# Shaping a nanobody against a Dendrobium reverse transcriptase

The nanobody studied here covered a surface of short strands and their neighboring loops, where hydrophobic side chains lay among charged ones and exposed backbone. That surface belonged to a Dendrobium reverse transcriptase, of which the sequence may be a single domain.

Target: MKPRHILVGDLVLRSIEAAGKGPQQNKLSPLWEGPYLVAAMVKPGTFKLKDAEGKMLPRTWNIENLRKYYQ

Starting nanobody: QVQLQESGGGLVQAGGSLRLSCAASGTTSSIVWKGWYRQAPGKERELVAGIFRSGSIDYADSVKGRFTISRDNAKNTVYLQMNSLKPEDTAVYYCAVLRVDSRTNRIIRVYWGQGTQVTVSS

Here is the predicted structure of the unmutated complex.
């Protein structure tokens, strides 16, 4: 019964499909992009992200659409 | 490679102050973010404060108004001024930096310091 392990300060990838910004693309393309810095947890499983330049992305992101980035 | 040297931890009474320093050396030109994390025994590591190369700063809610992150870019050093310390601030504090590939601006590595103990007695 362990919760998901994304913490503020982690690096994550986000699903392009969940972002709603994908152009017409091959449906089987890898649809993960990033990495992004987890800047805040607004509620369990929901996060605000910043890009590498420190700009906050415009909306919150659910853990189901995030994957932890490993080196 | 980047090497991080932390200093400034120690034992202090509640209400006191400490200043942590983290000097970075090596391949530092592609560092885009520097920050401080802390971890108390039995707890998850948490971000305390971070500063982007742009100067944009974030703080954990629990330290806002008490802690200040700053930097000296000429010395490749980031600081954490910790005022009004509470026993709850007791933890090992870690410096971390993010390095990007200068061509793609993608994060390619996180570097961690060895940690410095901060203990706040009541």
């Amino acid at each position: 019964m362990k919760p998901r392990h994304i913490l503020v300060g982690d690096l994550v990838l986000r699903s392009i499909e969940a972002a709603g910004k994908g152009p017409q693309q091959n449906k089987l393309s890898p649809l993960w992009e990033g990495p992004y810095l987890v800047a805040a947890m607004v509620k369990p499983g929901t996060f605000k992200l910043k890009d590498a330049e420190g700009k906050m992305l415009p909306r919150t992101w659910n853990i189901e659409n995030l994957r932890k980035y490993y080196q | 490679q980047v090497q991080l040297q932390e200093s400034g931890g120690g034992l202090v009474q509640a209400g006191g102050s400490l200043r942590l320093s983290c000097a970075a050396s090596g391949t530092t030109s592609s560092i885009v973010w520097k920050g401080w994390y802390r971890q108390a025994p039995g707890k998850e590591r948490e971000l305390v404060a971070g500063i982007f190369r742009s100067g944009s700063i974030d703080y954990a809610d629990s330290v806002k108004g008490r802690f200040t992150i700053s930097r000296d870019n000429a010395k490749n050093t980031v600081y954490l001024q910790m005022n009004s310390l509470k026993p709850e601030d007791t933890a090992v504090y870690y410096c971390a930096v993010l390095r990007v590939d200068s061509r793609t601006n993608r994060i390619i590595r996180v570097y961690w310091g060895q940690g410095t103990q901060v203990t706040v007695s009541s």

All structures and outcomes were predicted, with no affinity measurements behind them. Residues are numbered sequentially along each chain, not by an antibody scheme.

In the starting model, the binder's framework lay against target Leu7, Gly9 and Asp10. CDR1 met target Leu37, CDR2 covered Leu37 and the stretch from Lys50 to Gly54, and CDR3 reached Leu11, Pro35 and Gln71. Each variant was made from, and compared with, the best design so far.

## 1. R106F

Arg106 in the binder's CDR3 only grazed target Gly34 and Pro35. With phenylalanine there, the variant ranked lower and could not be placed reliably on the target. Such light contacts did not explain the loss, though an exposed site may suit a charged side chain better than an aromatic ring.

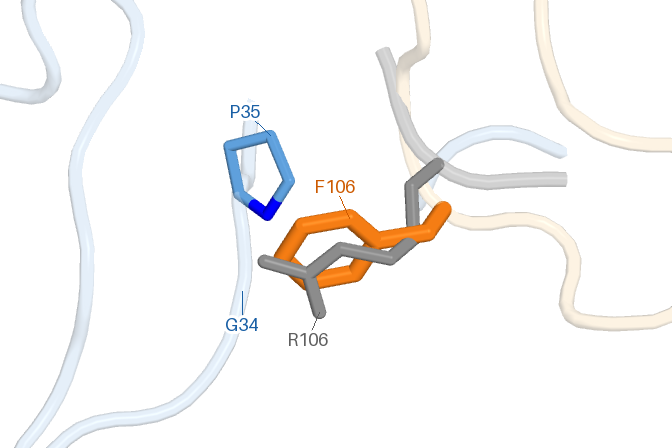
R106F beside target Gly34 and Pro35, with the old side chain in gray, the new one in orange and target residues in blue. The close-ups each come from a single predicted structure, whose polar contacts are dashed; the text follows the consensus of the predictions, so the two can differ.

## 2. L98E

The binder's Leu98, in CDR3, rested against target Leu11. Glutamate was computed to be unfavorable, and the binding mode became uncertain. The likely cost was placing a carboxylate, which needs water or a polar partner, against a hydrocarbon side chain.

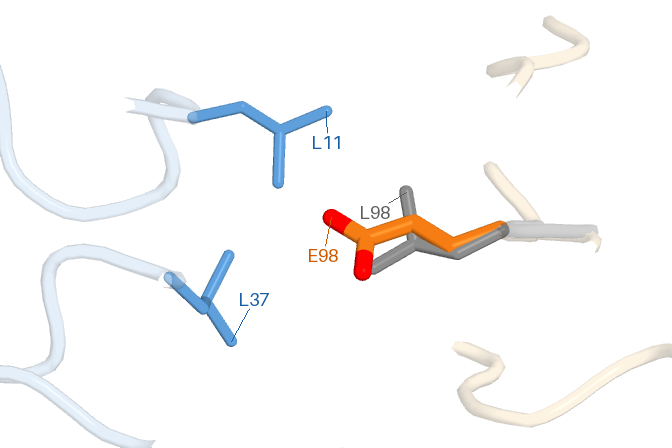
L98E near target Leu11 and Leu37, with the variant laid onto the earlier design's pose.

## 3. S102A

Ser102 in CDR3 made no lasting contact with the target. Alanine was predicted to strengthen binding, and S102A was carried forward. Ala102 also stayed clear of the target, but binder Asn105 gained a hydrogen bond to target Glu53, and binder Ile107 reached target Ala52. The effect was probably indirect, through the shape of the loop.

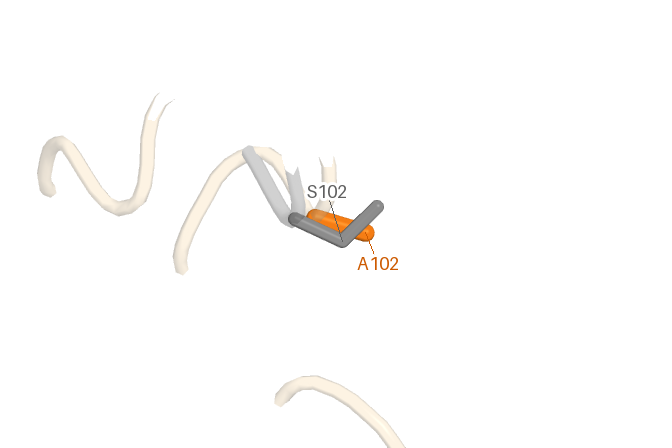
S102A, with the old binder laid onto the new pose and no target residue close enough to draw.

## 4. R109L

Arg109 in CDR3 brushed target Gln71. The leucine variant ranked far lower, with no dependable placement. That faint contact could not account for so large a drop; arginine may have helped through its charge or by supporting the loop.

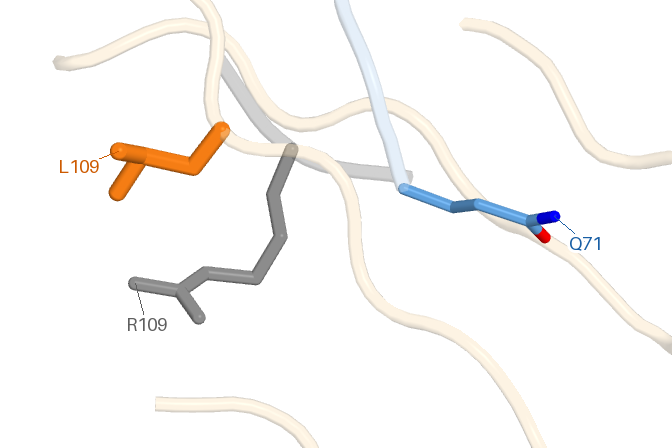
R109L beside target Gln71.

## 5. V32M

The binder's Val32, in CDR1, sat against target Ala52. Methionine was predicted to weaken binding. It touched both Ala52 and Glu53, and binder Val110 picked up target Tyr69. However, binder Trp33 lost target Leu37, Tyr37 lost its packing against target Gly9, and Glu44 lost a hydrogen bond to target His5. A bulkier residue may have nudged the binder off these other contacts.

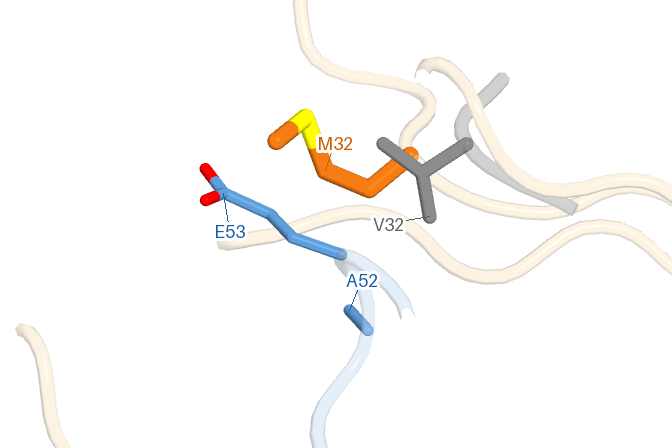
V32M beside target Ala52 and Glu53.

## 6. N105G

Asn105 in CDR3 formed a hydrogen bond with target Glu53. Replacing it with glycine was computed to be unfavorable. Gly105 kept no regular contact, and the distant bond from binder Glu44 to target His5 also disappeared. Losing an amide donor for the carboxylate was a plausible cause, as was a looser loop.

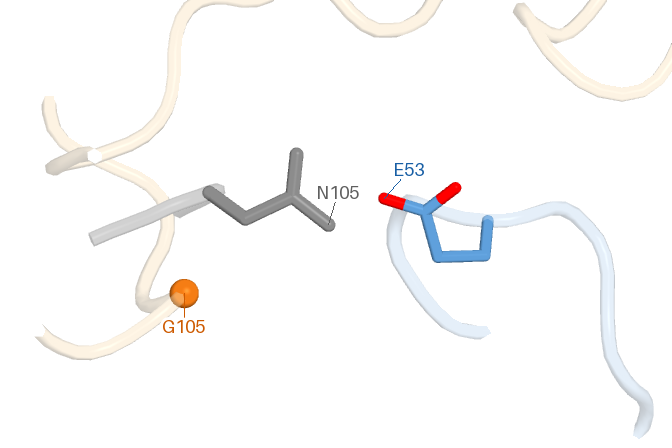
N105G beside target Glu53.

## 7. F52L

Phe52 in the binder's CDR2 lay across target Leu37, Lys50, Ala52, Glu53 and Gly54. Leucine was predicted to weaken binding greatly, and no well-defined complex emerged. Although hydrophobic, it presumably could not cover the patch as a broad, flat ring did.

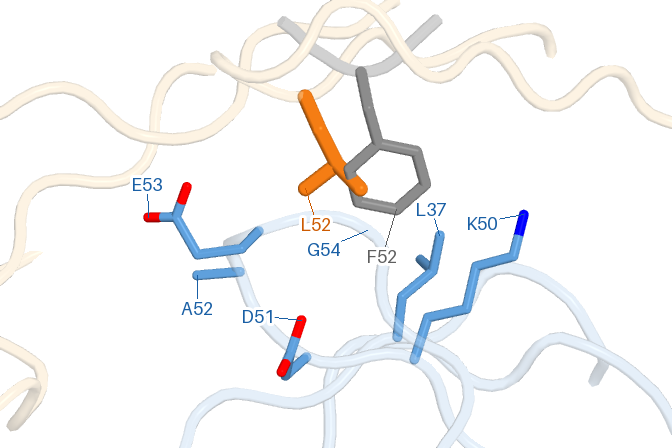
F52L among target Leu37 and Lys50 through Gly54.

## 8. F52Y

Here the same Phe52, spanning target Leu37 and the Lys50 to Gly54 stretch, became tyrosine. This variant ranked lower. The binder shifted, leaving Tyr52 against only Glu53 and Gly54. Binder Tyr37 and Arg45 gained contacts with target Val8, and Arg45 formed a salt bridge with target Asp10. Meanwhile, binder Trp33 left target Leu37, and the hydrogen bonds to target Gly9 and His5 broke. The added hydroxyl apparently did not fit where the plain ring had sat.

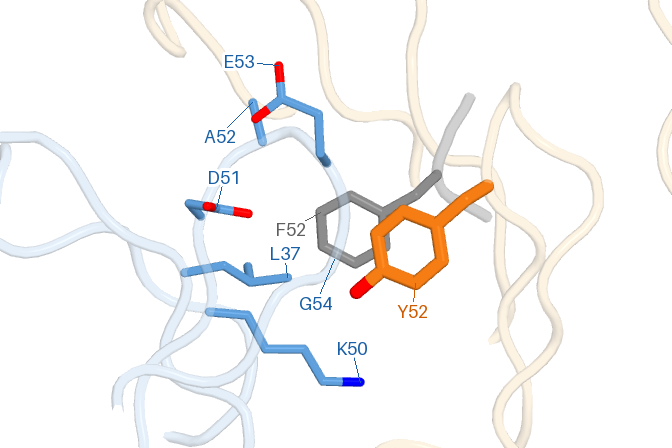
F52Y among target Leu37 and Lys50 through Gly54.

## 9. D58Y

Asp58 in CDR2 made a salt bridge with target Lys50. Tyrosine was computed to be strongly unfavorable, leaving the binder's position in doubt. The mutation removed the lysine's charge partner and added bulk, and either could have done the damage.

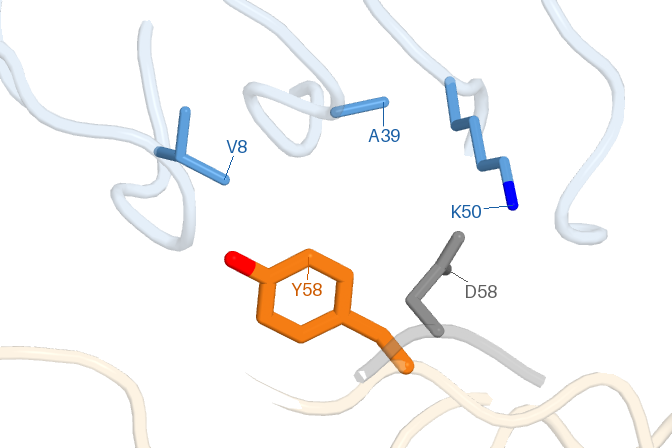
D58Y near target Val8, Ala39 and Lys50.

## 10. V32L

Val32, the CDR1 residue touching target Ala52, was changed to leucine. The variant ranked far lower and lacked a trustworthy docked arrangement. Together with methionine, this suggested limited room, in which a flexible chain could adjust more easily than leucine's forked end.

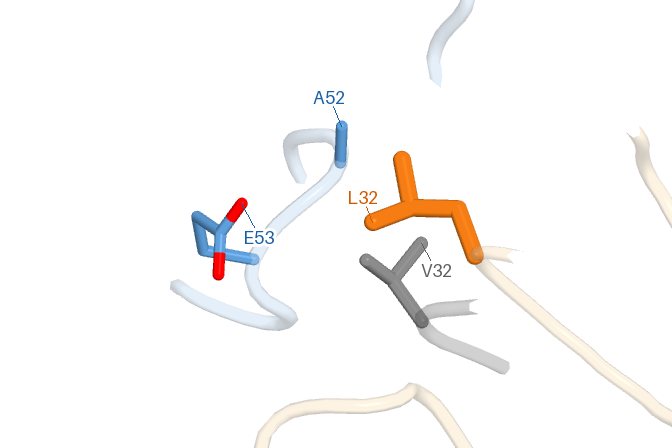
V32L beside target Ala52 and Glu53.

## 11. I107G

The binder's Ile107, in CDR3, nestled against target Pro35 and Ala52. A large loss of binding was predicted for glycine, and the complex was no longer modelled with confidence. Removing the side chain probably emptied a hydrophobic contact and made the loop more mobile.

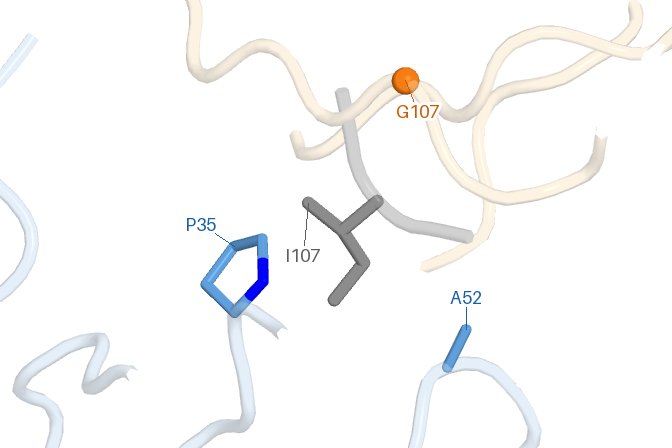
I107G near target Pro35 and Ala52, with the variant laid onto the earlier design's pose.

## 12. V100A

Val100 in CDR3 had only a glancing contact with target Ala52. The alanine variant ranked higher, so V100A joined S102A in the best design so far. Ala100 touched Ala52 just as lightly, while binder Val110 lost its contact with target Leu11. These contacts offered no explanation for the gain.

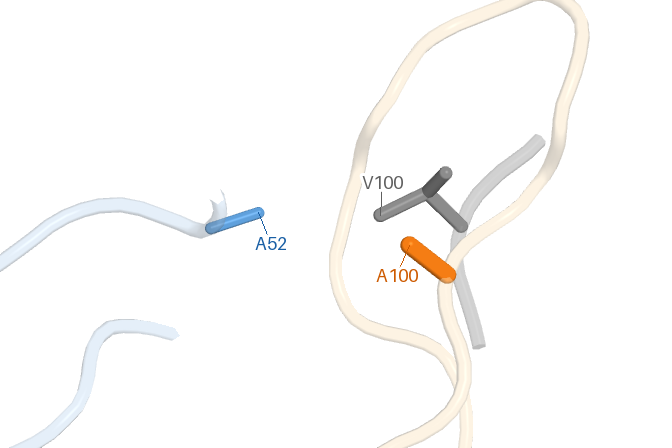
V100A beside target Ala52.

## 13. F52Q

Binder Phe52, still covering target Leu37 and the Lys50 to Gly54 stretch, was replaced by glutamine. This was computed to be highly unfavorable, and the docking became unreliable. With leucine and tyrosine, it pointed to a site that preferred a side chain both flat and nonpolar.

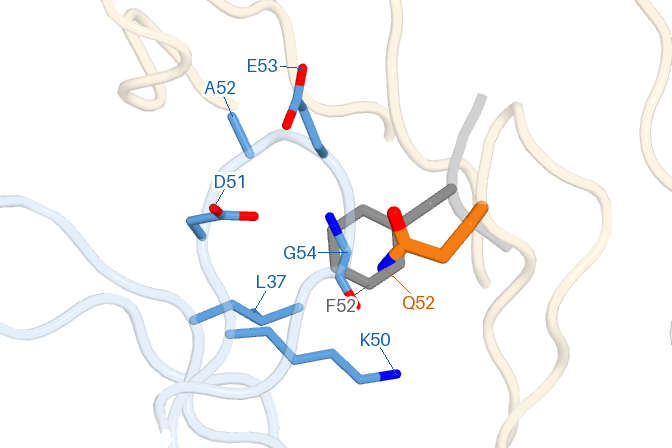
F52Q among target Leu37 and Lys50 through Gly54.

## 14. V110R

Val110 in CDR3 leaned on target Gln71 and made a hydrogen bond to it through its own backbone. Arginine was predicted to strengthen binding substantially, and V110R was kept. Arg110 retained that bond, lay against target Leu11 and formed a hydrogen bond to the backbone of target Gly9. In CDR2, Ser56 gained packing and a hydrogen bond with target Gly54, and Asp58 settled against target Lys50. Arginine likely suited the site because its long stem could cover a leucine while its tip reached a backbone carbonyl.

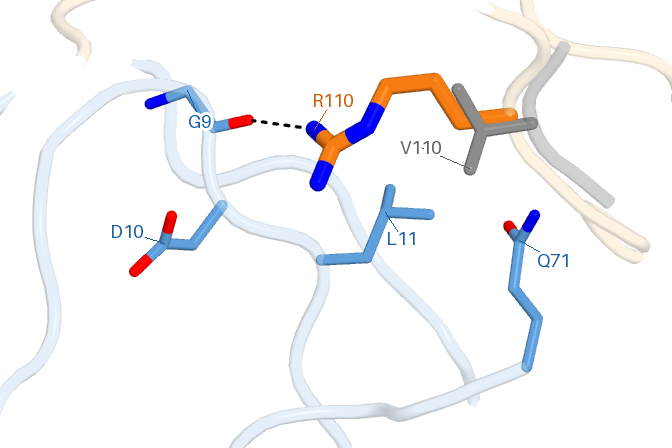
V110R near target Gly9, Asp10, Leu11 and Gln71.

## 15. S56N

The binder's Ser56, in CDR2, touched target Gly54 and made hydrogen bonds to its backbone and to target Lys50. With asparagine, the ranking was essentially unchanged, and serine stayed. Asn56 kept only the Lys50 bond, suggesting that this residue's contacts with Gly54 were dispensable.

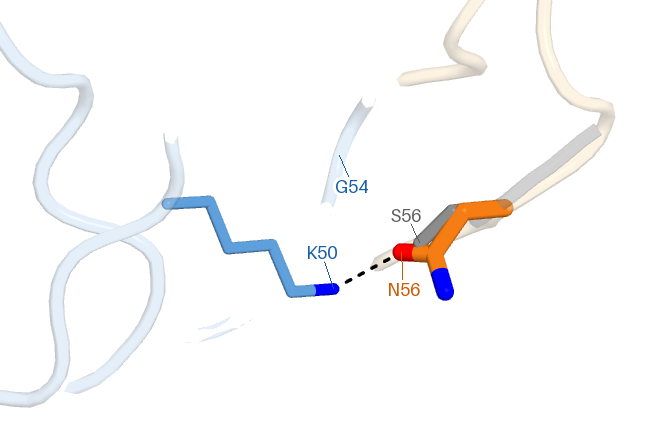
S56N beside target Lys50 and Gly54.

## 16. R110P

Binder Arg110 linked target Gly9, Leu11 and Gln71. Proline in its place ranked lower. Pro110 merely rested on Gln71, and binder Asn105 lost its packing against target Glu53. Proline has neither arginine's reach nor a backbone NH, which probably explained the missing hydrogen bonds.

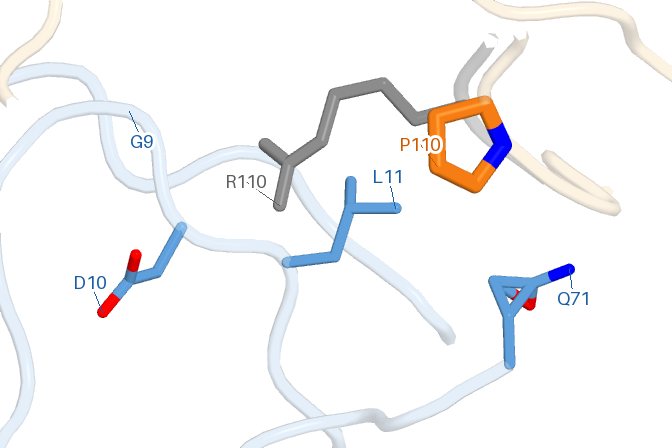
R110P near target Gly9, Asp10, Leu11 and Gln71.

## 17. R110G

Arg110, with the same contacts to target Gly9, Leu11 and Gln71, was changed to glycine. Weaker binding was predicted. Gly110 hardly reached Gln71, and binder Arg109 lost its contact with that residue. Since valine had also held the backbone bond, a side chain here may have helped position the main chain.

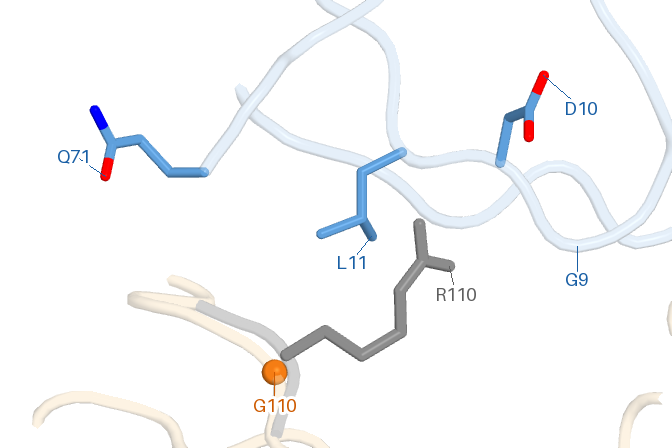
R110G near target Gly9, Asp10, Leu11 and Gln71.

## What the predictions favored

The best design overall carried V100A/S102A/V110R. It ranked far higher than the start, and its interface was modelled with confidence.

Final nanobody: QVQLQESGGGLVQAGGSLRLSCAASGTTSSIVWKGWYRQAPGKERELVAGIFRSGSIDYADSVKGRFTISRDNAKNTVYLQMNSLKPEDTAVYYCAVLRADARTNRIIRRYWGQGTQVTVSS

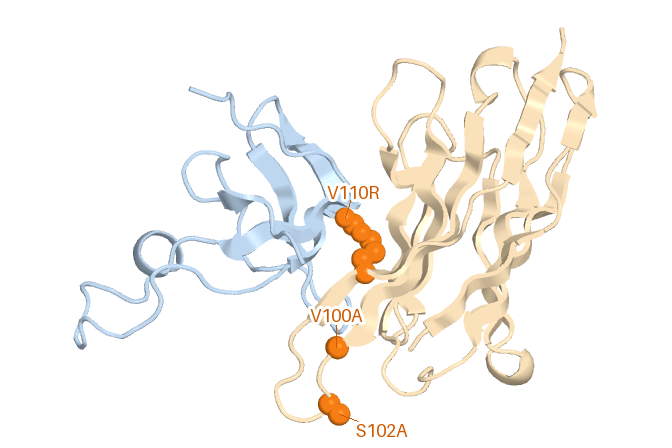
The final complex, with the target in pale blue, the binder in pale orange and the side chains that differ from the start as orange spheres.

On the target's hydrophobic patches, the predictions favored close-fitting nonpolar side chains from the binder: Phe52 over Leu37 and the Lys50 to Gly54 stretch, Leu98 on Leu11, Ile107 against Pro35 and Ala52, and a compact Val32 beside Ala52. Binder Trp33 and the framework's Tyr37, Glu44 and Leu47 also held the target, though they were never mutated.

Polar sites favored matched partners: binder Asp58 for target Lys50, Asn105 for target Glu53, and serine or asparagine at binder position 56. The largest predicted gain came from Arg110, which bridged target Gly9, Leu11 and Gln71. Alanine was preferred at binder positions 100 and 102, where direct contact was slight or absent.

The predictions argued against extra bulk at binder position 32, any tested substitute for Phe52, an acid at 98, tyrosine at 58, glycine at 105, 107 or 110, and proline at 110. They also disfavored hydrophobic replacements for Arg106 and Arg109, however light those residues' contacts appeared.